Minibinder mutations against a cupin domain protein

The target is an (S)-ureidoglycine aminohydrolase cupin domain-containing protein from Alphaproteobacteria.

Target sequence: MRLISFRDSLAPFEPWQPDPDRVVVAGATGGTQNLYESVDGRVFAGVWRASPGAWRVKYDEMEYCHITQGRARLTGSDGTVLDVSQGDGFVIPNGFEGVWEVLDAMEKHYVIVLPPDVHAP

Starting binder sequence: MSEEEREKGRVLYAIRHFLNAPFQLEGKLKRLYEAARELGMEEAARIVEEHMNGDSEERKRAADRIDRLYEEFYRR

Structure prediction before any mutation:
Amino acid sequence: MRLISFRDSLAPFEPWQPDPDRVVVAGATGGTQNLYESVDGRVFAGVWRASPGAWRVKYDEMEYCHITQGRARLTGSDGTVLDVSQGDGFVIPNGFEGVWEVLDAMEKHYVIVLPPDVHAP
Amino acid sequence: MSEEEREKGRVLYAIRHFLNAPFQLEGKLKRLYEAARELGMEEAARIVEEHMNGDSEERKRAADRIDRLYEEFYRR
Repeated sequence: MRLISFRDSLAPFEPWQPDPDRVVVAGATGGTQNLYESVDGRVFAGVWRASPGAWRVKYDEMEYCHITQGRARLTGSDGTVLDVSQGDGFVIPNGFEGVWEVLDAMEKHYVIVLPPDVHAP
Repeated sequence: MSEEEREKGRVLYAIRHFLNAPFQLEGKLKRLYEAARELGMEEAARIVEEHMNGDSEERKRAADRIDRLYEEFYRR
């Protein structure tokens, strides 16, 4: 497999919603269209969309996000705030803990990198 | 460690990650379930199934169980 165009993909979106125990503002639901997975299973890339809502997160991976539609706010447990909208790109580092809030119905393109398996050769 | 044992480790790593992280892919979990069964990892397969079919409490228990199974695998 060579190049993968997100625009031209016909893969269906898998349903997505936050864990009910983590919901802060109800309403978020949507889907994920994962379009790339590396051979070692550690890198994922695709499209995610969701309706407005907010939920608590604790990242155990790195994620690069590029917002293609809508607006979001990420609030760290330390009180820091990042507001993002269409056209913005940002990184959520491994270990980030806080609240993901979708302010307008949104879509993002993502790249997710899992940490190395410390036990792998 | 044999190639089969390395593959079991990779499958356990992936299950542990997807049960404990916010990034969720139902299709990936289904493939991990099948991989675990093909490798004879029946407890790992049950943990994935419980997570996919469970409520919040069942998913939390599944995550705890896979954490233990992953660590036990590498203590051998």

All structures and binding effects described here are computed, not measured.

1. If binder mutation Tyr74His is made in the starting design, the first template, is it worth keeping? Result: Not especially; predicted binding barely changes. Tyr74, in helix 4, rests against target His119, and histidine does the same, so either ring seems to serve. The template keeps Tyr74.

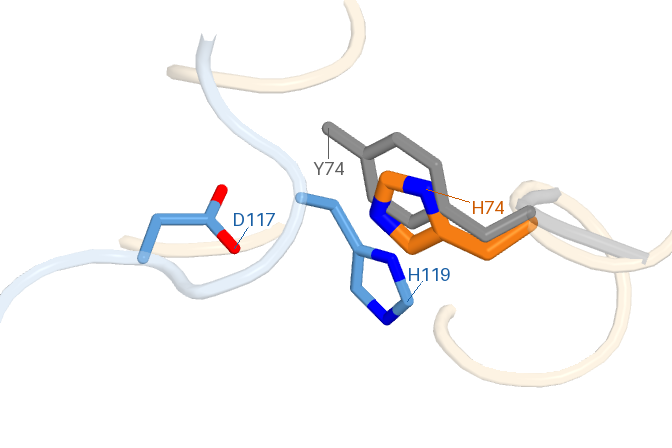
Tyr74His is shown with the old side chain in gray, the new one in orange, and target Asp117 and His119 in blue. Each close-up shows one of several predicted models, with close polar atoms joined by dashes; the description keeps to bonds found in a majority of the models.

2. Do Lys60Glu and Tyr74Arg together bring stronger predicted binding than the template's? Result: No, it weakens greatly, and both are dropped. In the template, these helix 4 residues form a salt bridge with target Asp21 and touch target His119, respectively. The variant cannot be placed reliably on the target. Glu60 might repel Asp21, but the two mutations' effects are not separated.

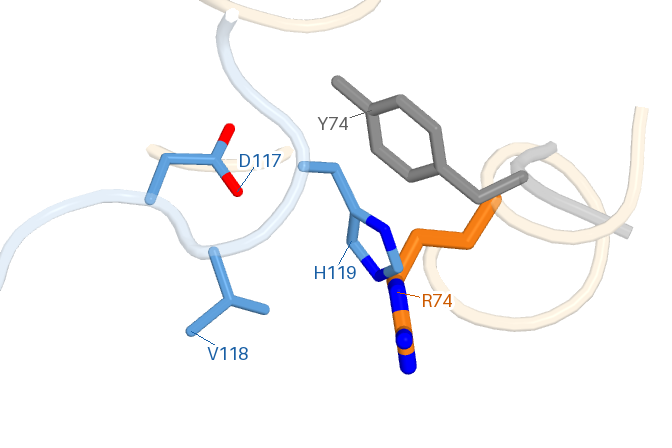
Tyr74Arg is shown near target Asp117, Val118 and His119, with the variant laid onto the earlier design's pose.

3. Does the Tyr13Arg variant retain, exceed or fall short of the template's predicted binding? Result: It falls far short. Tyr13, in helix 1, hydrogen-bonds to the backbone of target Pro115 and lies against target Asp117. With arginine, no dependable complex emerges. A positive charge near Asp117 apparently cannot replace the ring and its hydroxyl, and Tyr13 stays.

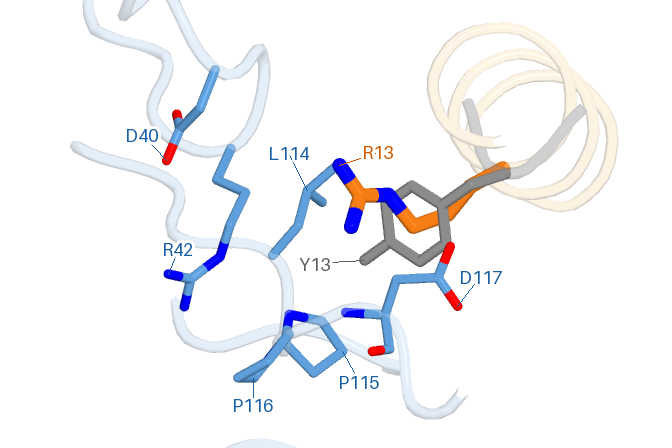
Tyr13Arg is shown with target Asp40, Arg42 and Leu114 through Asp117.

4. If Tyr13Met and Tyr74Glu are adopted, are they worth keeping? Result: No, predicted binding declines. The pair removes the tyrosine that meets target Pro115 and Asp117 and the one that meets target His119, and the binder's placement becomes uncertain. Methionine cannot donate the hydrogen bond, and glutamate adds negative charge near Asp117; either could contribute.

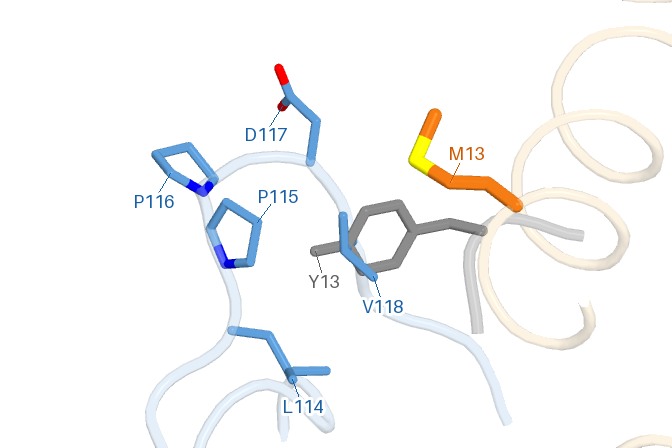
Tyr13Met is shown beside target Leu114 through Val118.

5. Does Tyr70Ser bring stronger modelled binding than the template's? Result: No, it weakens. Tyr70, in helix 4, hydrogen-bonds to target Asp117 and leans on target His119. The variant's contacts cannot be assigned with confidence. Serine keeps a hydroxyl but probably lacks the reach and surface to do both jobs, and the template is unchanged.

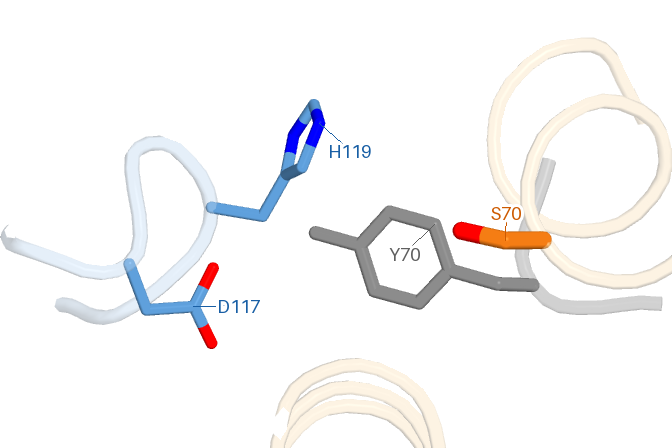
Tyr70Ser is shown with target Asp117 and His119.

6. Does the variant with Lys28Glu and Tyr74Met retain, exceed or fall short of the template's computed binding? Result: It falls far short and is set aside. Lys28, in helix 2, forms a salt bridge with target Glu37, while Tyr74 touches target His119. The variant has no reliable bound position. Repulsion between the two glutamates is a plausible cause, although Tyr74Met may share responsibility.

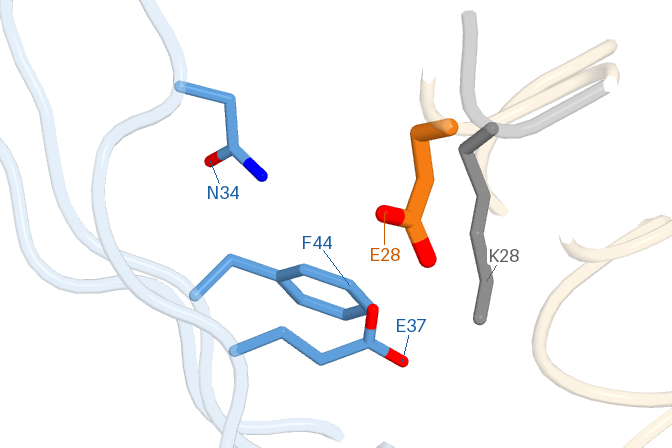
Lys28Glu is shown with target Asn34, Glu37 and Phe44.

7. If Leu25Ile and Lys60Gln are introduced, are they worth carrying forward? Result: No, predicted binding declines. Binder loop residue Leu25 sits against target Thr32, Asn34 and Phe44, and Lys60 pairs with target Asp21. How the variant sits is unclear. Isoleucine branches closer to the backbone and may fit less well, while neutral glutamine cannot form a salt bridge; neither change is tested alone.

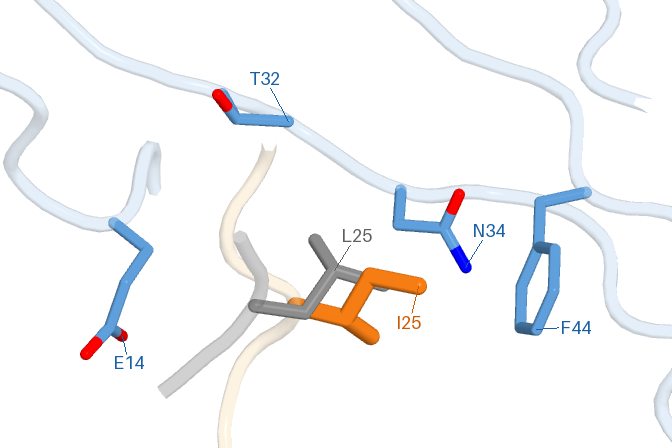
Leu25Ile is shown with target Glu14, Thr32, Asn34 and Phe44.

8. Does Tyr13Val give stronger predicted binding than the template's? Result: No, it weakens sharply, and Tyr13 remains. Valine's short side chain cannot hydrogen-bond to target Pro115, offers less surface to target Asp117 and is less suited to a helix. The model finds no convincing complex. Together with the arginine and methionine variants, this suggests that the site favors tyrosine's combination of ring and hydroxyl.

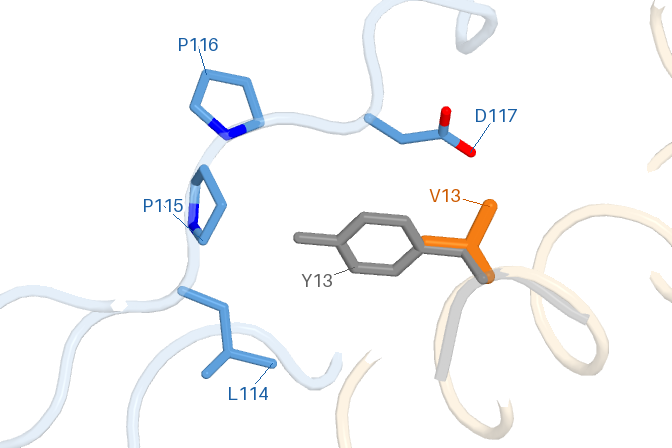
Tyr13Val is shown near target Leu114 through Asp117, with the variant laid onto the earlier design's pose.

9. Does the variant with His17Gln and Ala21Gly retain, exceed or fall short of the template's predicted binding? Result: It exceeds it and becomes the template. His17, in helix 1, contacts target Asp60, Glu61 and Leu114, hydrogen-bonding to Glu61; Gln17 instead lies against target Leu114 and Pro115. Loop residue Ala21 only grazes target Asp60 and Glu61, and Gly21 brushes these and Lys58. Elsewhere, binder Gln24 gains contact with target Trp16 and a hydrogen bond to the backbone of target Gln17. The loop may settle more favorably, but neither mutation can be credited alone.

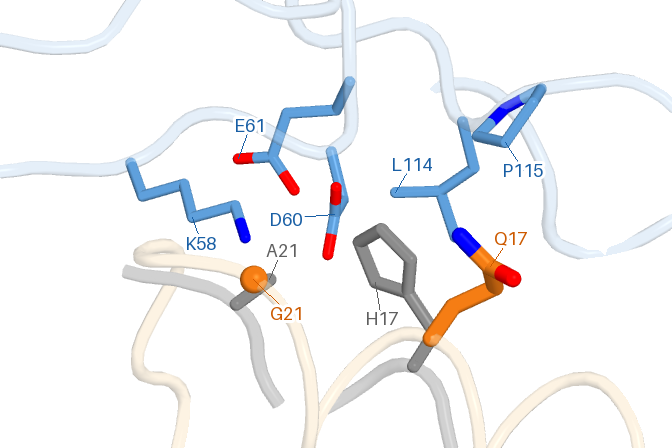
His17Gln and Ala21Gly are shown with target Lys58, Asp60, Glu61, Leu114 and Pro115.

10. If Gly9Asn is adopted, is it worth keeping? Result: No, predicted binding declines steeply. At this helix 1 position, glycine and asparagine both make only glancing contact with target Asp117, so the contacts do not explain the loss. The template keeps Gly9.

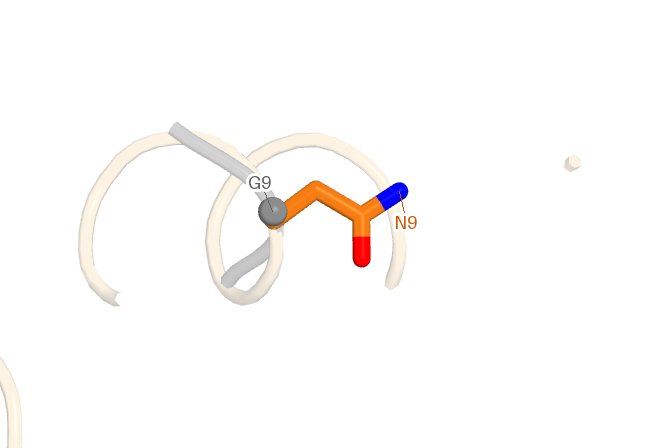
Gly9Asn is shown with no target residue close enough to be drawn.

11. Do Gln24Glu and Leu25Ala bring stronger computed binding than the template's? Result: No, it weakens greatly, and neither is kept. In the template's loop, Gln24 meets target Trp16 and the backbone of target Gln17, while Leu25 covers target Asn34 and Phe44. The variant's docking is unresolved. Glutamate replaces a hydrogen-bond donor with a charge facing an acidic surface, and alanine removes hydrophobic bulk; either or both may matter.

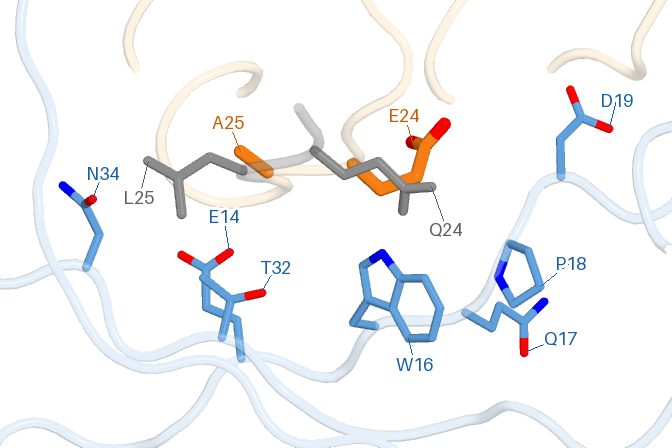
Gln24Glu and Leu25Ala are shown near target Glu14, Trp16, Gln17, Asp19 and Asn34, with the variant laid onto the earlier design's pose.

12. Does the Pro22Gly variant retain, exceed or fall short of the template's modelled binding? Result: It exceeds it, and Gly22 is carried forward. Pro22, in the loop, rests on target Tyr59 and Glu61. In the variant, the backbones of binder Gly22 and Phe23 both hydrogen-bond to Glu61, and binder Arg31 regains a salt bridge with target Glu37 seen in the starting design. Glycine has the backbone NH that proline lacks, plus more flexibility, which probably lets the loop engage the Glu61 carboxylate.

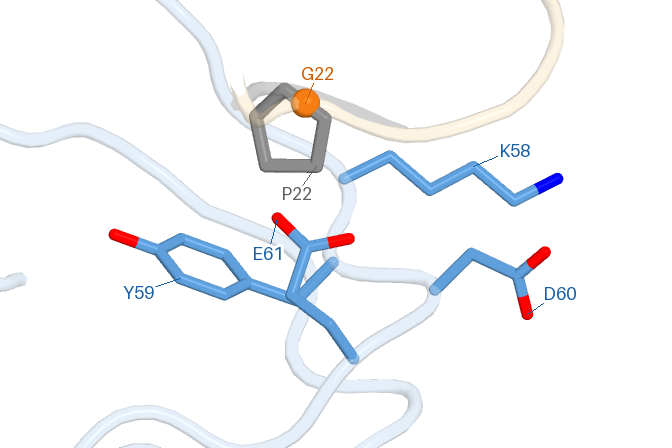
Pro22Gly is shown with target Lys58, Tyr59, Asp60 and Glu61.

13. If Gly27Ser is adopted, is it worth keeping? Result: Yes, predicted binding improves, and the variant becomes the template. Gly27, near the start of helix 2, hydrogen-bonds through its backbone to target Glu14. Serine preserves that bond and adds one from its side chain, while binder Tyr13 gains contact with target Pro116. The small hydroxyl seems well placed to help hold Glu14.

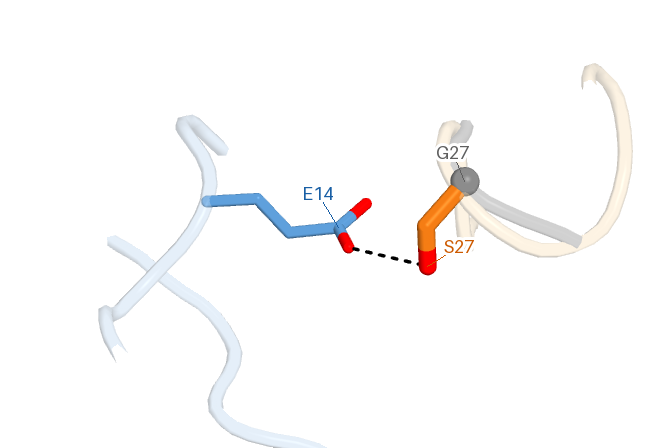
Gly27Ser is shown beside target Glu14.

14. Does Ser27Lys bring stronger predicted binding than the template's? Result: No, it weakens, and Ser27 stays. Lysine keeps the backbone hydrogen bond to target Glu14 but loses the side-chain one and forms no salt bridge in exchange. Binder Glu26 also ends up near the like-charged Glu14, and binder Gln17 loses a hydrogen bond that it makes to target Asp60 in the template. An opposite charge evidently needs suitable geometry to help.

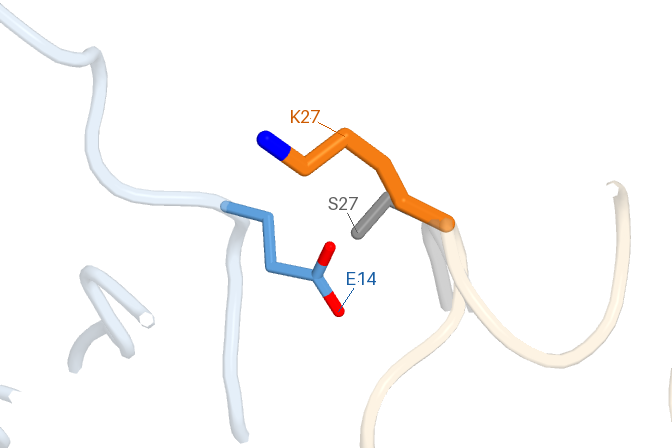
Ser27Lys is shown beside target Glu14.

15. Does a variant with Tyr74Arg alone retain, exceed or fall short of the template's predicted binding? Result: It falls short, so Tyr74 is kept. Both side chains lie against target His119, leaving no clear explanation in the contacts. Since histidine is tolerated here in the starting design, a ring may suit His119 better than a flexible chain.

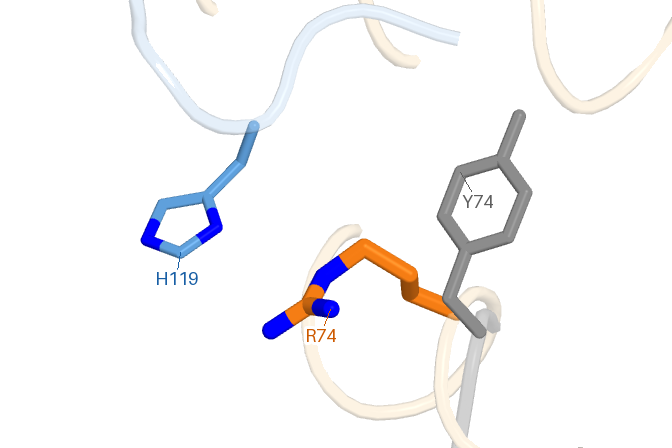
Tyr74Arg is shown near target His119, with the old binder laid onto the new pose.

16. If Ser27Asn is introduced, is it worth carrying forward? Result: No, computed binding declines. Asparagine hydrogen-bonds to target Glu14 through its side chain, but the backbone bond disappears. The larger amide may be unable to meet Glu14 while the backbone does, whereas serine allows both.

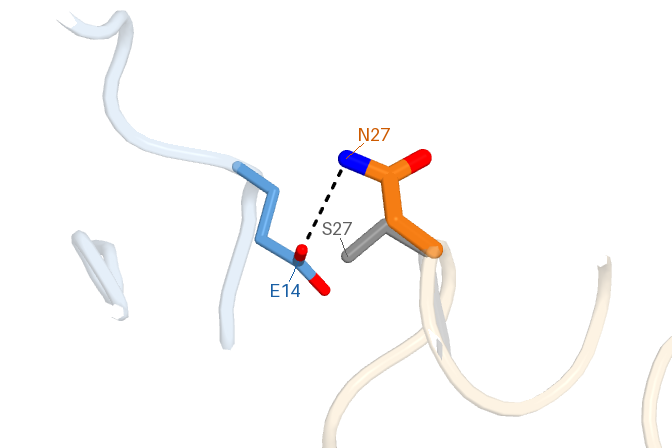
Ser27Asn is shown beside target Glu14.

17. Does Lys28Phe give stronger modelled binding than the template's? Result: No, it weakens, and Lys28 remains. Phenylalanine still touches target Glu37 and also reaches target Phe44, and binder Phe18 gains contact with target Leu114. However, the salt bridge from position 28 to Glu37 is gone, and the added nonpolar contact apparently does not make up for it.

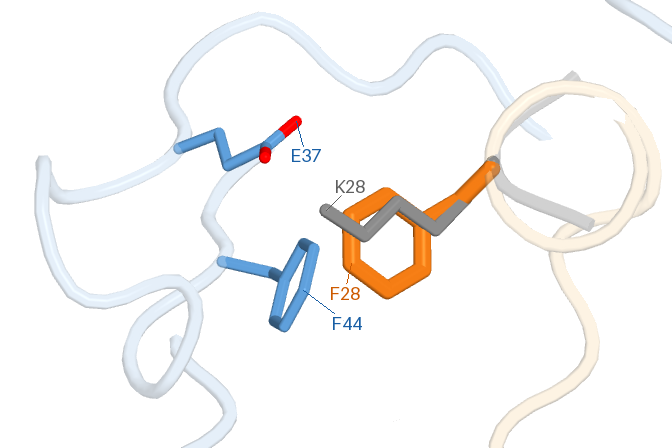
Lys28Phe is shown with target Glu37 and Phe44.

The best design overall carries His17Gln, Ala21Gly, Pro22Gly and Gly27Ser. It is predicted to bind far better than the starting design, and its interface is modelled with confidence.

Final binder sequence: MSEEEREKGRVLYAIRQFLNGGFQLESKLKRLYEAARELGMEEAARIVEEHMNGDSEERKRAADRIDRLYEEFYRR

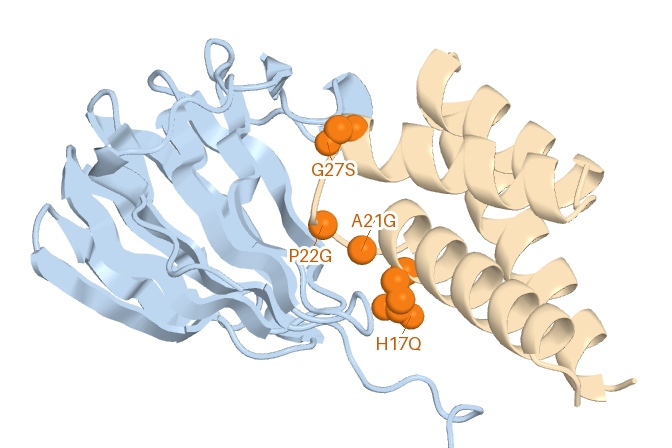
The whole final complex shows the target in pale blue and the binder in pale orange, with side chains that differ from the start as orange spheres.

The predictions favor a binder that meets this target's acidic residues with hydrogen-bond donors and well-placed positive charges. Binder Lys28 and Arg31 pair with target Glu37, Arg59 with target Asp19, and Lys60 with target Asp21. Binder Gln17 and Ser56 hydrogen-bond to target Asp60 and Asp19, respectively. Small residues are favored where the binder's backbone takes part: glycine at 22 beside target Glu61, and serine at 27 beside target Glu14. Gln17 and Gly21 are supported only as a pair.

The favored design also has large hydrophobic side chains, Phe18, Phe23 and Leu25, around target Phe44, with Phe23 reaching target Tyr110 and Ile112, although neither binder phenylalanine is tested by mutation. A neutral amide at binder position 24 meets target Trp16 and Gln17. Along target Pro115 to His119, the predictions prefer tyrosines at binder positions 13 and 70 and a ring at 74.

The predictions argue against replacing Tyr13 or Tyr70, putting asparagine at 9, enlarging Ser27 or trading Lys28's charge for a ring. Acidic residues at binder positions 24, 28 and 60 and changes to Leu25 also look best avoided, though that evidence comes only from paired mutations.